# A helical minibinder against a DUF3168 domain-containing protein

The target, a DUF3168 domain-containing protein from Betaproteobacteria bacterium ADurb.Bin341: MPVESKIYSLLSGSTVVTSVTSTRIYPMAVPQGSEALPALVYSRISGHRVNALDGYSNLENPTIQFDCWATSYAGAKDLSTRVASVMGSATSFKALMVNDLDALEWELGYFRLTQEWSVWNKDT

The starting binder, 88 residues long: GHHGLSPGERELVERLIVASQAVIALYMEFSFAKPDDSEAEAQRKLAYIANSIRSLLAEIDALGSDDRELRRTRRVLEQVLAEVLARQ

Folding the sequences together gives this model.
């Protein structure tokens, strides 16, 4: 199973996240014409192939970005914390947050907090 | 640095990233594996991984590079080391 599908299933199956986002968990961008917040966007920024060291051919290490959108800073922060908690609980892949401290970006009265994750997935 | 990396310095950074990723992948294979290992064998693997990470962290710190990918790799190494030590 692709790692994006595992991530979506984990997040959309968790009431920790869905109690805030409902169904608003989107790949790549919030759909045009959708204005409801809070919303979560996930993107595969880039992947590094893990070169084989005697049988590592099905191991991948994509970098995943989350954008946590809300109408307030506290709301974006709350969603960000919930996402981190659920991602840290994953059992079908390993996720480690890379703390690059992206600046909070304000856009037209909406708040966006960004997380980056080093994700390790064995595609079996 | 600010002026970019010399070819030799760039090569060292890339080698540290590749070596670090190899050790992290070894841990991830250990972490994903079914328990076929004896307790003693599992502890030997964990000790090897921990020592390898400590050596890599020391080399990364000695180089003192501000390369973004190397810094991100260092953060992952630290987190993996903490997990390894918790499993020992």
């Amino acid at each position: 199973m692709p790692v994006e599908s595992k991530i979506y299933s984990l997040l959309s199956g968790s009431t920790v996240v869905t109690s805030v986002t409902s169904t608003r968990i989107y790949p790549m961008a919030v759909p045009q014409g959708s204005e409801a917040l809070p919303a979560l966007v996930y993107s595969r920024i880039s992947g590094h192939r893990v070169n084989a060291l005697d049988g590592y051919s099905n191991l991948e290490n994509p970098t995943i970005q989350f954008d946590c959108w809300a109408t307030s800073y506290a709301g974006a922060k709350d969603l960000s914390t919930r996402v981190a908690s659920v991602m840290g609980s994953a059992t079908s892949f390993k996720a480690l947050m890379v703390n690059d401290l992206d600046a909070l970006e304000w856009e037209l009265g909406y708040f966006r907090l960004t997380q980056e994750w080093s994700v390790w997935n064995k595609d079996t | 640095g600010h002026h970019g990396l010399s070819p030799g310095e760039r090569e060292l950074v890339e080698r540290l990233i590749v070596a670090s990723q190899a050790v992290i992948a070894l841990y991830m294979e250990f972490s994903f594996a079914k328990p076929d290992d004896s307790e003693a064998e599992a502890q030997r693997k964990l000790a090897y991984i921990a020592n390898s990470i400590r050596s890599l962290l020391a080399e990364i710190d000695a180089l003192g590079s501000d390369d973004r990918e190397l810094r991100r790799t260092r953060r992952v190494l630290e987190q993996v080391l903490a997990e390894v030590l918790a499993r020992q």

The site was a patch of target strands carrying K94, L96, V98, E116, S118 and W120, bordered by loop residues such as Y56, L59 and K122. The binder's helix 1 lay against W120 and the loops, while helix 3 ran past L96 and V98. All structures and binding outcomes here were predicted from a modelled interface, not measured. Each design was compared with the parent sequence, meaning the best one up to that point.

## The helices facing the target's L96 and W120

The first design made the change V76E in helix 3, where valine only grazed the target's L96, V98 and S118. Predicted binding was much stronger, and the change was kept. The glutamate packed against L96 and V98 and hydrogen bonded to S118 and W120. Its longer side chain probably served both needs, with carbons covering greasy residues and a carboxylate reaching the serine hydroxyl and tryptophan NH.

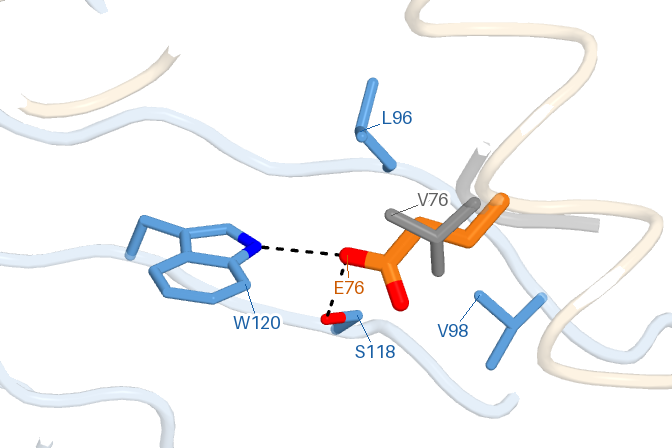
V76E beside the target's L96, V98, S118 and W120, with the old side chain gray, the new one orange and target residues blue. Each close-up shows one of several predicted models, with close polar atoms joined by dashes; some don't hold up in repeat predictions, and the text doesn't count them.

Next came I17L, at a helix 1 position with no lasting target contact. It came out ahead in the prediction and joined the parent sequence. Leucine made no lasting contact either, but the binder's Q21 now rested on the target's W120. The effect may have been indirect, through how the helix sat.

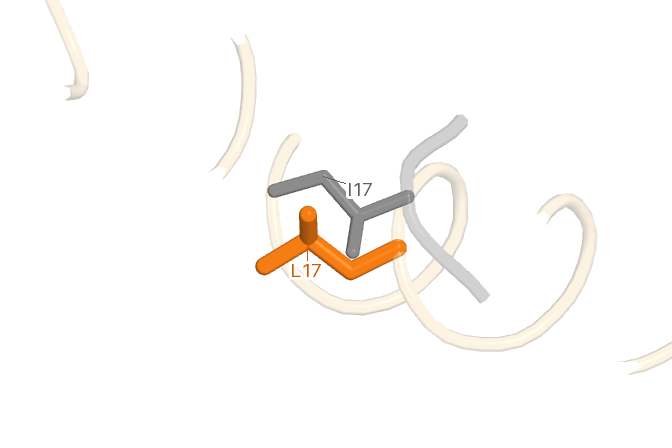
I17L, with no target residue near enough to draw.

M28V/V80G altered a methionine lying on the target's L59, K94 and W120, and a valine that brushed L96. The modelled interaction got weaker, so both changes were dropped. V28 no longer reached L59, while G80 still skimmed L96. The binder's F32 also left W120, and its Q79 lost a hydrogen bond to the backbone of M97. Either the shorter side chain or a helix-loosening glycine could have been responsible.

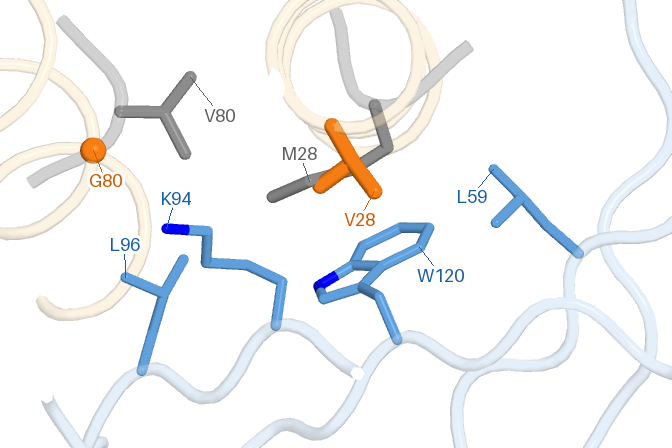
M28V/V80G with the target's L59, K94, L96 and W120.

## Helix 3 along the target's strand

E83Q removed the charge from a glutamate that formed a salt bridge with the target's K94. Predicted binding was about the same, and the parent sequence stood. Glutamine merely brushed L96, while the binder's F32 gained contact with K94. The bridge seemed dispensable, or the new packing offset its loss.

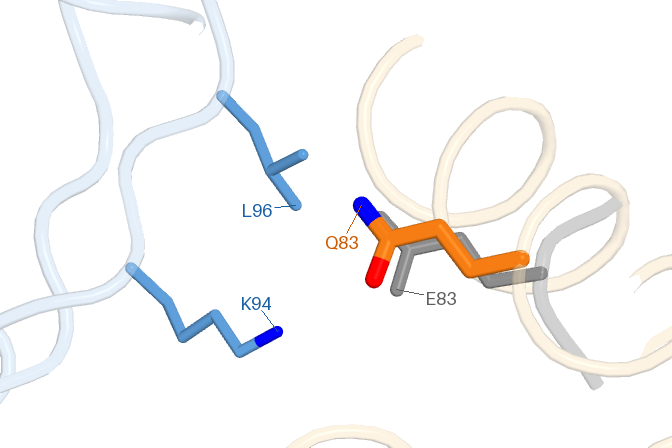
E83Q near the target's K94 and L96.

R75V replaced an arginine resting on the target's V98. The prediction hardly moved, and arginine stayed. Valine also packed on V98, suggesting that this contact did not need a positive charge.

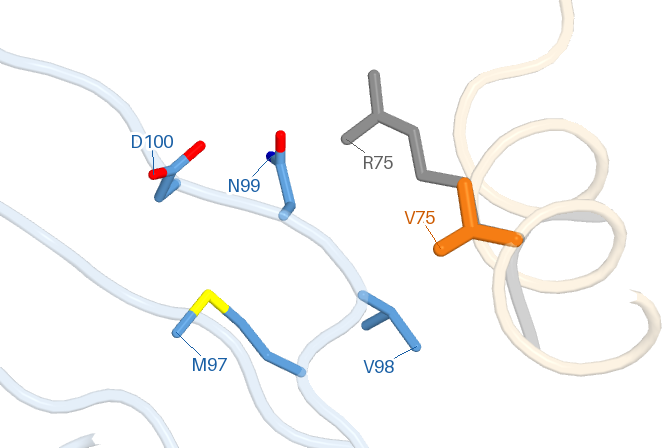
R75V with the target's M97, V98, N99 and D100.

## The surface around the target's W120

A25I/M28L/F32M changed helix 1 residues that all touched the target's W120. M28 also met L59 and K94, and F32 met L59 and K122. The design fell far behind in the prediction and was discarded. It had no reliable docked position, so new contacts could not be read. Crowding at 25, a different shape at 28 or loss of the aromatic ring could each have spoiled the fit.

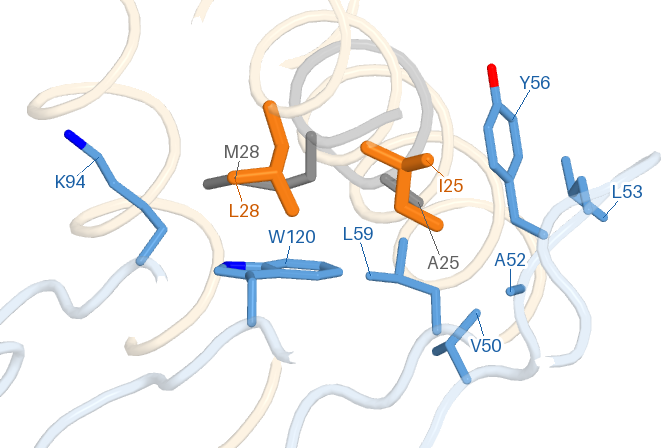
A25I and M28L with the target's V50, A52, L53, Y56, L59, K94 and W120.

M28K/R75D/E76L involved the same methionine, the arginine on the target's V98, and the glutamate bonded to S118 and W120. Predicted binding was much weaker, and none was kept. The model could not place this binder with confidence. Leucine cannot make the glutamate's hydrogen bonds, and lysine would bring a positive charge near the target's K94, but neither explanation was tested alone.

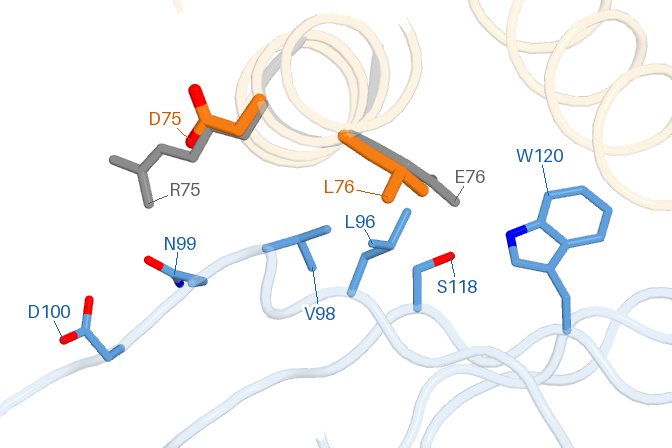
E76L and R75D, laid onto the parent's pose, with the target's L96, V98, N99, D100, S118 and W120.

## The edges of the site

R72F replaced an arginine that lay on the target's V98 and paired with E116. It finished level in the prediction and was not adopted. Phenylalanine covered V98 and N99, the binder's A25 gained contact with Y56, and its E76 slipped off V98. Nonpolar packing apparently could stand in for this salt bridge.

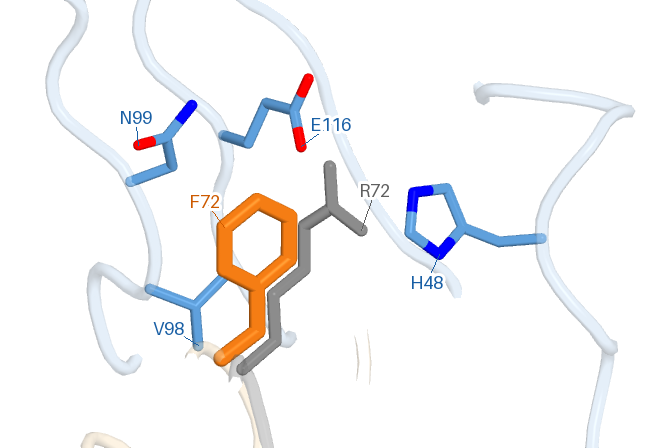
R72F among the target's H48, V98, N99 and E116.

R72L/Q79R changed that arginine along with a glutamine that packed on the target's L96 and hydrogen bonded to the M97 backbone. The modelled interaction got weaker, and the pair was set aside. L72 touched N99 but lost V98 and E116, while R79 preserved the glutamine's contacts. Since position 72 had tolerated phenylalanine, Q79R was a plausible cause, though the contacts did not show why.

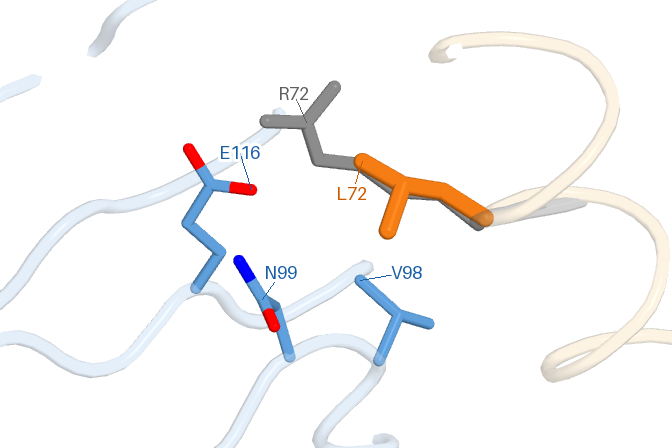
R72L with the target's V98, N99 and E116.

Back on helix 1, E29M replaced a glutamate that, in this parent, hydrogen bonded to the target's S57, packed on L59 and formed a salt bridge with K122. Predicted binding was weaker, so glutamate remained. Methionine only grazed L59, probably giving up the polar contacts for little in return.

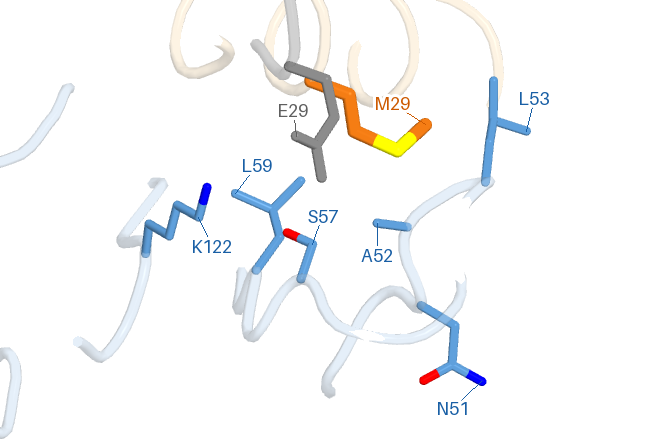
E29M with the target's N51, A52, L53, S57, L59 and K122.

I24L/L26R/R72L combined changes to an isoleucine on the target's W120, a leucine with no lasting target contact, and the arginine on V98 and E116. This design came out ahead in the prediction and became the parent sequence. L24 stayed on W120, R26 brushed Y56, and L72 covered V98 and N99, while the binder's Q21 left W120. These modest shifts did not explain the gain, and no single change could be credited.

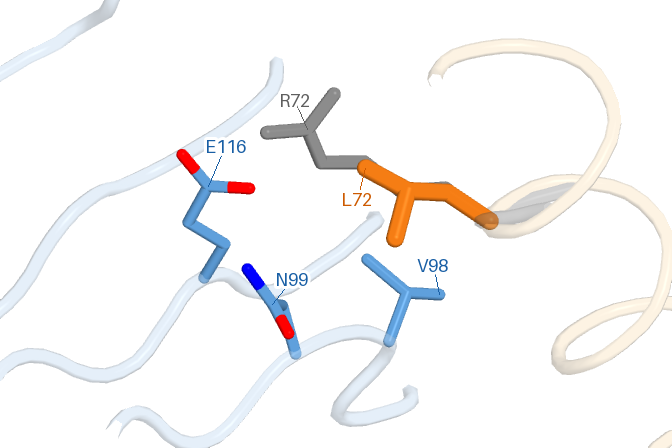
R72L beside the target's V98, N99 and E116.

## Helix 1 between the target's lysines and loops

S31L/A33D altered positions that had no persistent contact with the target. The modelled interaction got stronger, and both changes were carried forward. L31 packed on the target's K94, as did the binder's F32, and D33 formed a salt bridge with K122. Lysine offers a greasy stem and a charged tip, and the pair plausibly exploited one of each, though their shares were not separated.

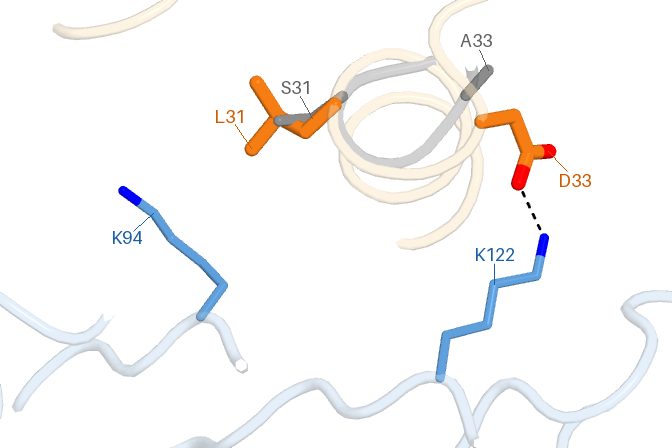
S31L/A33D with the target's K94 and K122.

In A25W/E29L/E69R, the old alanine touched the target's Y56 and W120, E29 now lay on Y56, and E69 skimmed H48. Predicted binding was far weaker, and the parent sequence was retained. W25 spread across N51, L53, L59 and W120, L29 lightly met D54, S57 and L59, and R69 found no lasting partner. The binder's Q21 lost L53 and its F32 lost K94. The bulky ring may have displaced the helix, although removing E29 had already been costly in the prediction.

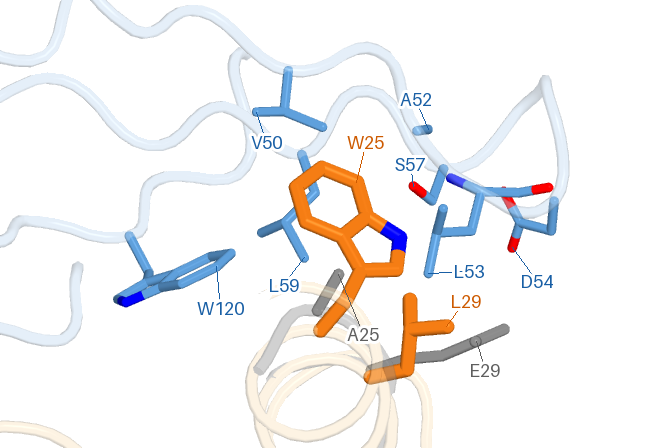
A25W and E29L with the target's V50, A52, L53, D54, S57, L59 and W120.

## Helix 3 beside the target's R49 and E116

T73Q changed a threonine in faint contact with the target's R49. Predicted binding was essentially unchanged, and threonine stayed. Glutamine held no steady contact, while the binder's Q21 moved from L53 to W120. Position 73 appeared peripheral.

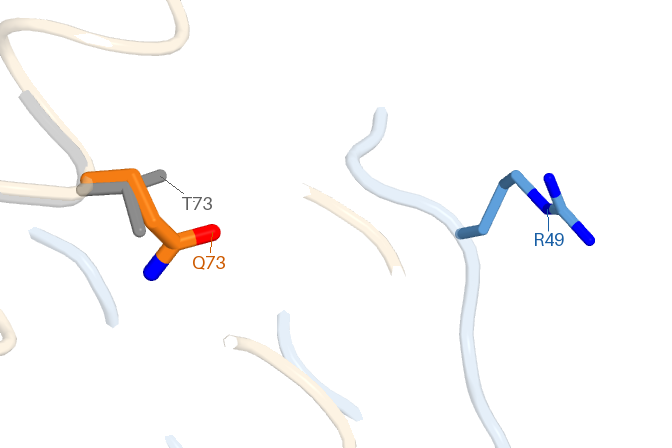
T73Q near the target's R49.

E14Q/L72R changed a glutamate grazing the target's H48 and the leucine on V98 and N99. It tied with the parent sequence in the prediction and was not kept. Q14 had no lasting contact, R72 regained V98 and E116, and the binder's M28 picked up L59. However, the binder's R68 lost its own bridge to E116, and its R75 lost a hydrogen bond to the V98 backbone. One arginine seemed simply to take over from another.

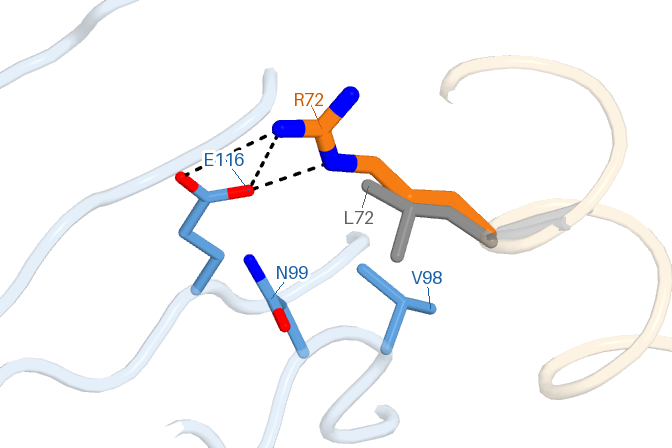
L72R with the target's V98, N99 and E116.

A25F/R26G/E76R replaced the alanine on the target's Y56 and W120, the arginine brushing Y56, and E76, which by now also formed a salt bridge with R49. The design landed far behind in the prediction and was dropped. No dependable pose emerged. Arginine at 76 would face a like charge and could not accept the glutamate's hydrogen bonds, but bulk at 25 or glycine in the helix might also have contributed.

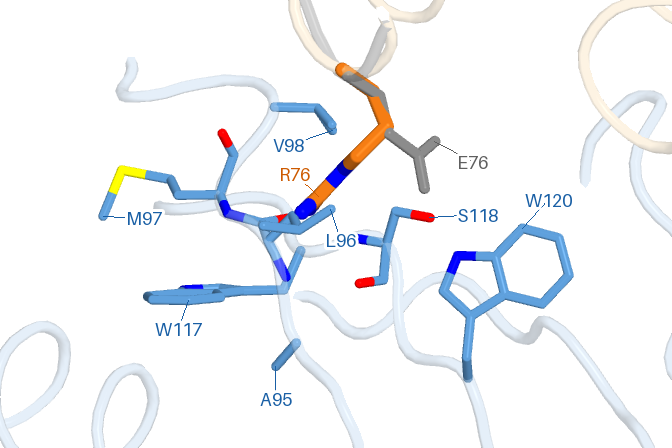
E76R, laid onto the parent's pose, with the target's A95, L96, M97, V98, W117, S118 and W120.

## The whole interface

The best design carried I17L/I24L/L26R/S31L/A33D/R72L/V76E. Its interface was modelled with confidence, and its predicted binding was much stronger than at the start.

Its sequence: GHHGLSPGERELVERLLVASQAVLARYMEFLFDKPDDSEAEAQRKLAYIANSIRSLLAEIDALGSDDRELRLTRRELEQVLAEVLARQ

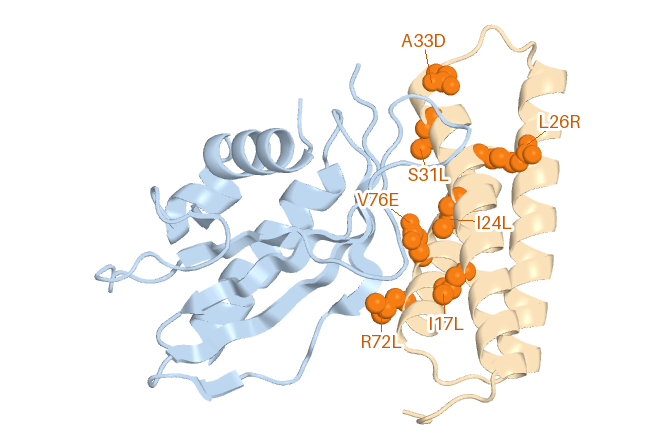
The final complex, with the target pale blue, the binder pale orange and side chains that differ from the start as orange spheres.

The predictions most clearly favored glutamate at binder position 76, lying over the target's L96 and V98 while reaching S118, W120 and R49. On helix 1, they favored a nonpolar surface of L24, a small A25, M28 and F32 around the target's W120. Beside it, they preferred glutamate to methionine at 29, and L31 together with D33 against the target's K94 and K122. Leucine at 17 helped without touching the target.

The binder's Q79 held the target's L96 and M97 backbone and seemed worth preserving. Positions 72, 73, 75 and 83 tolerated some substitutions, so a salt bridge was not automatically valuable.

The predictions disfavored designs that enlarged A25, replaced M28, removed the acid at 29 or 76, or put glycine in a helix. Except for E29M, those warnings came from combined changes, so the blame could not be fixed on any one residue.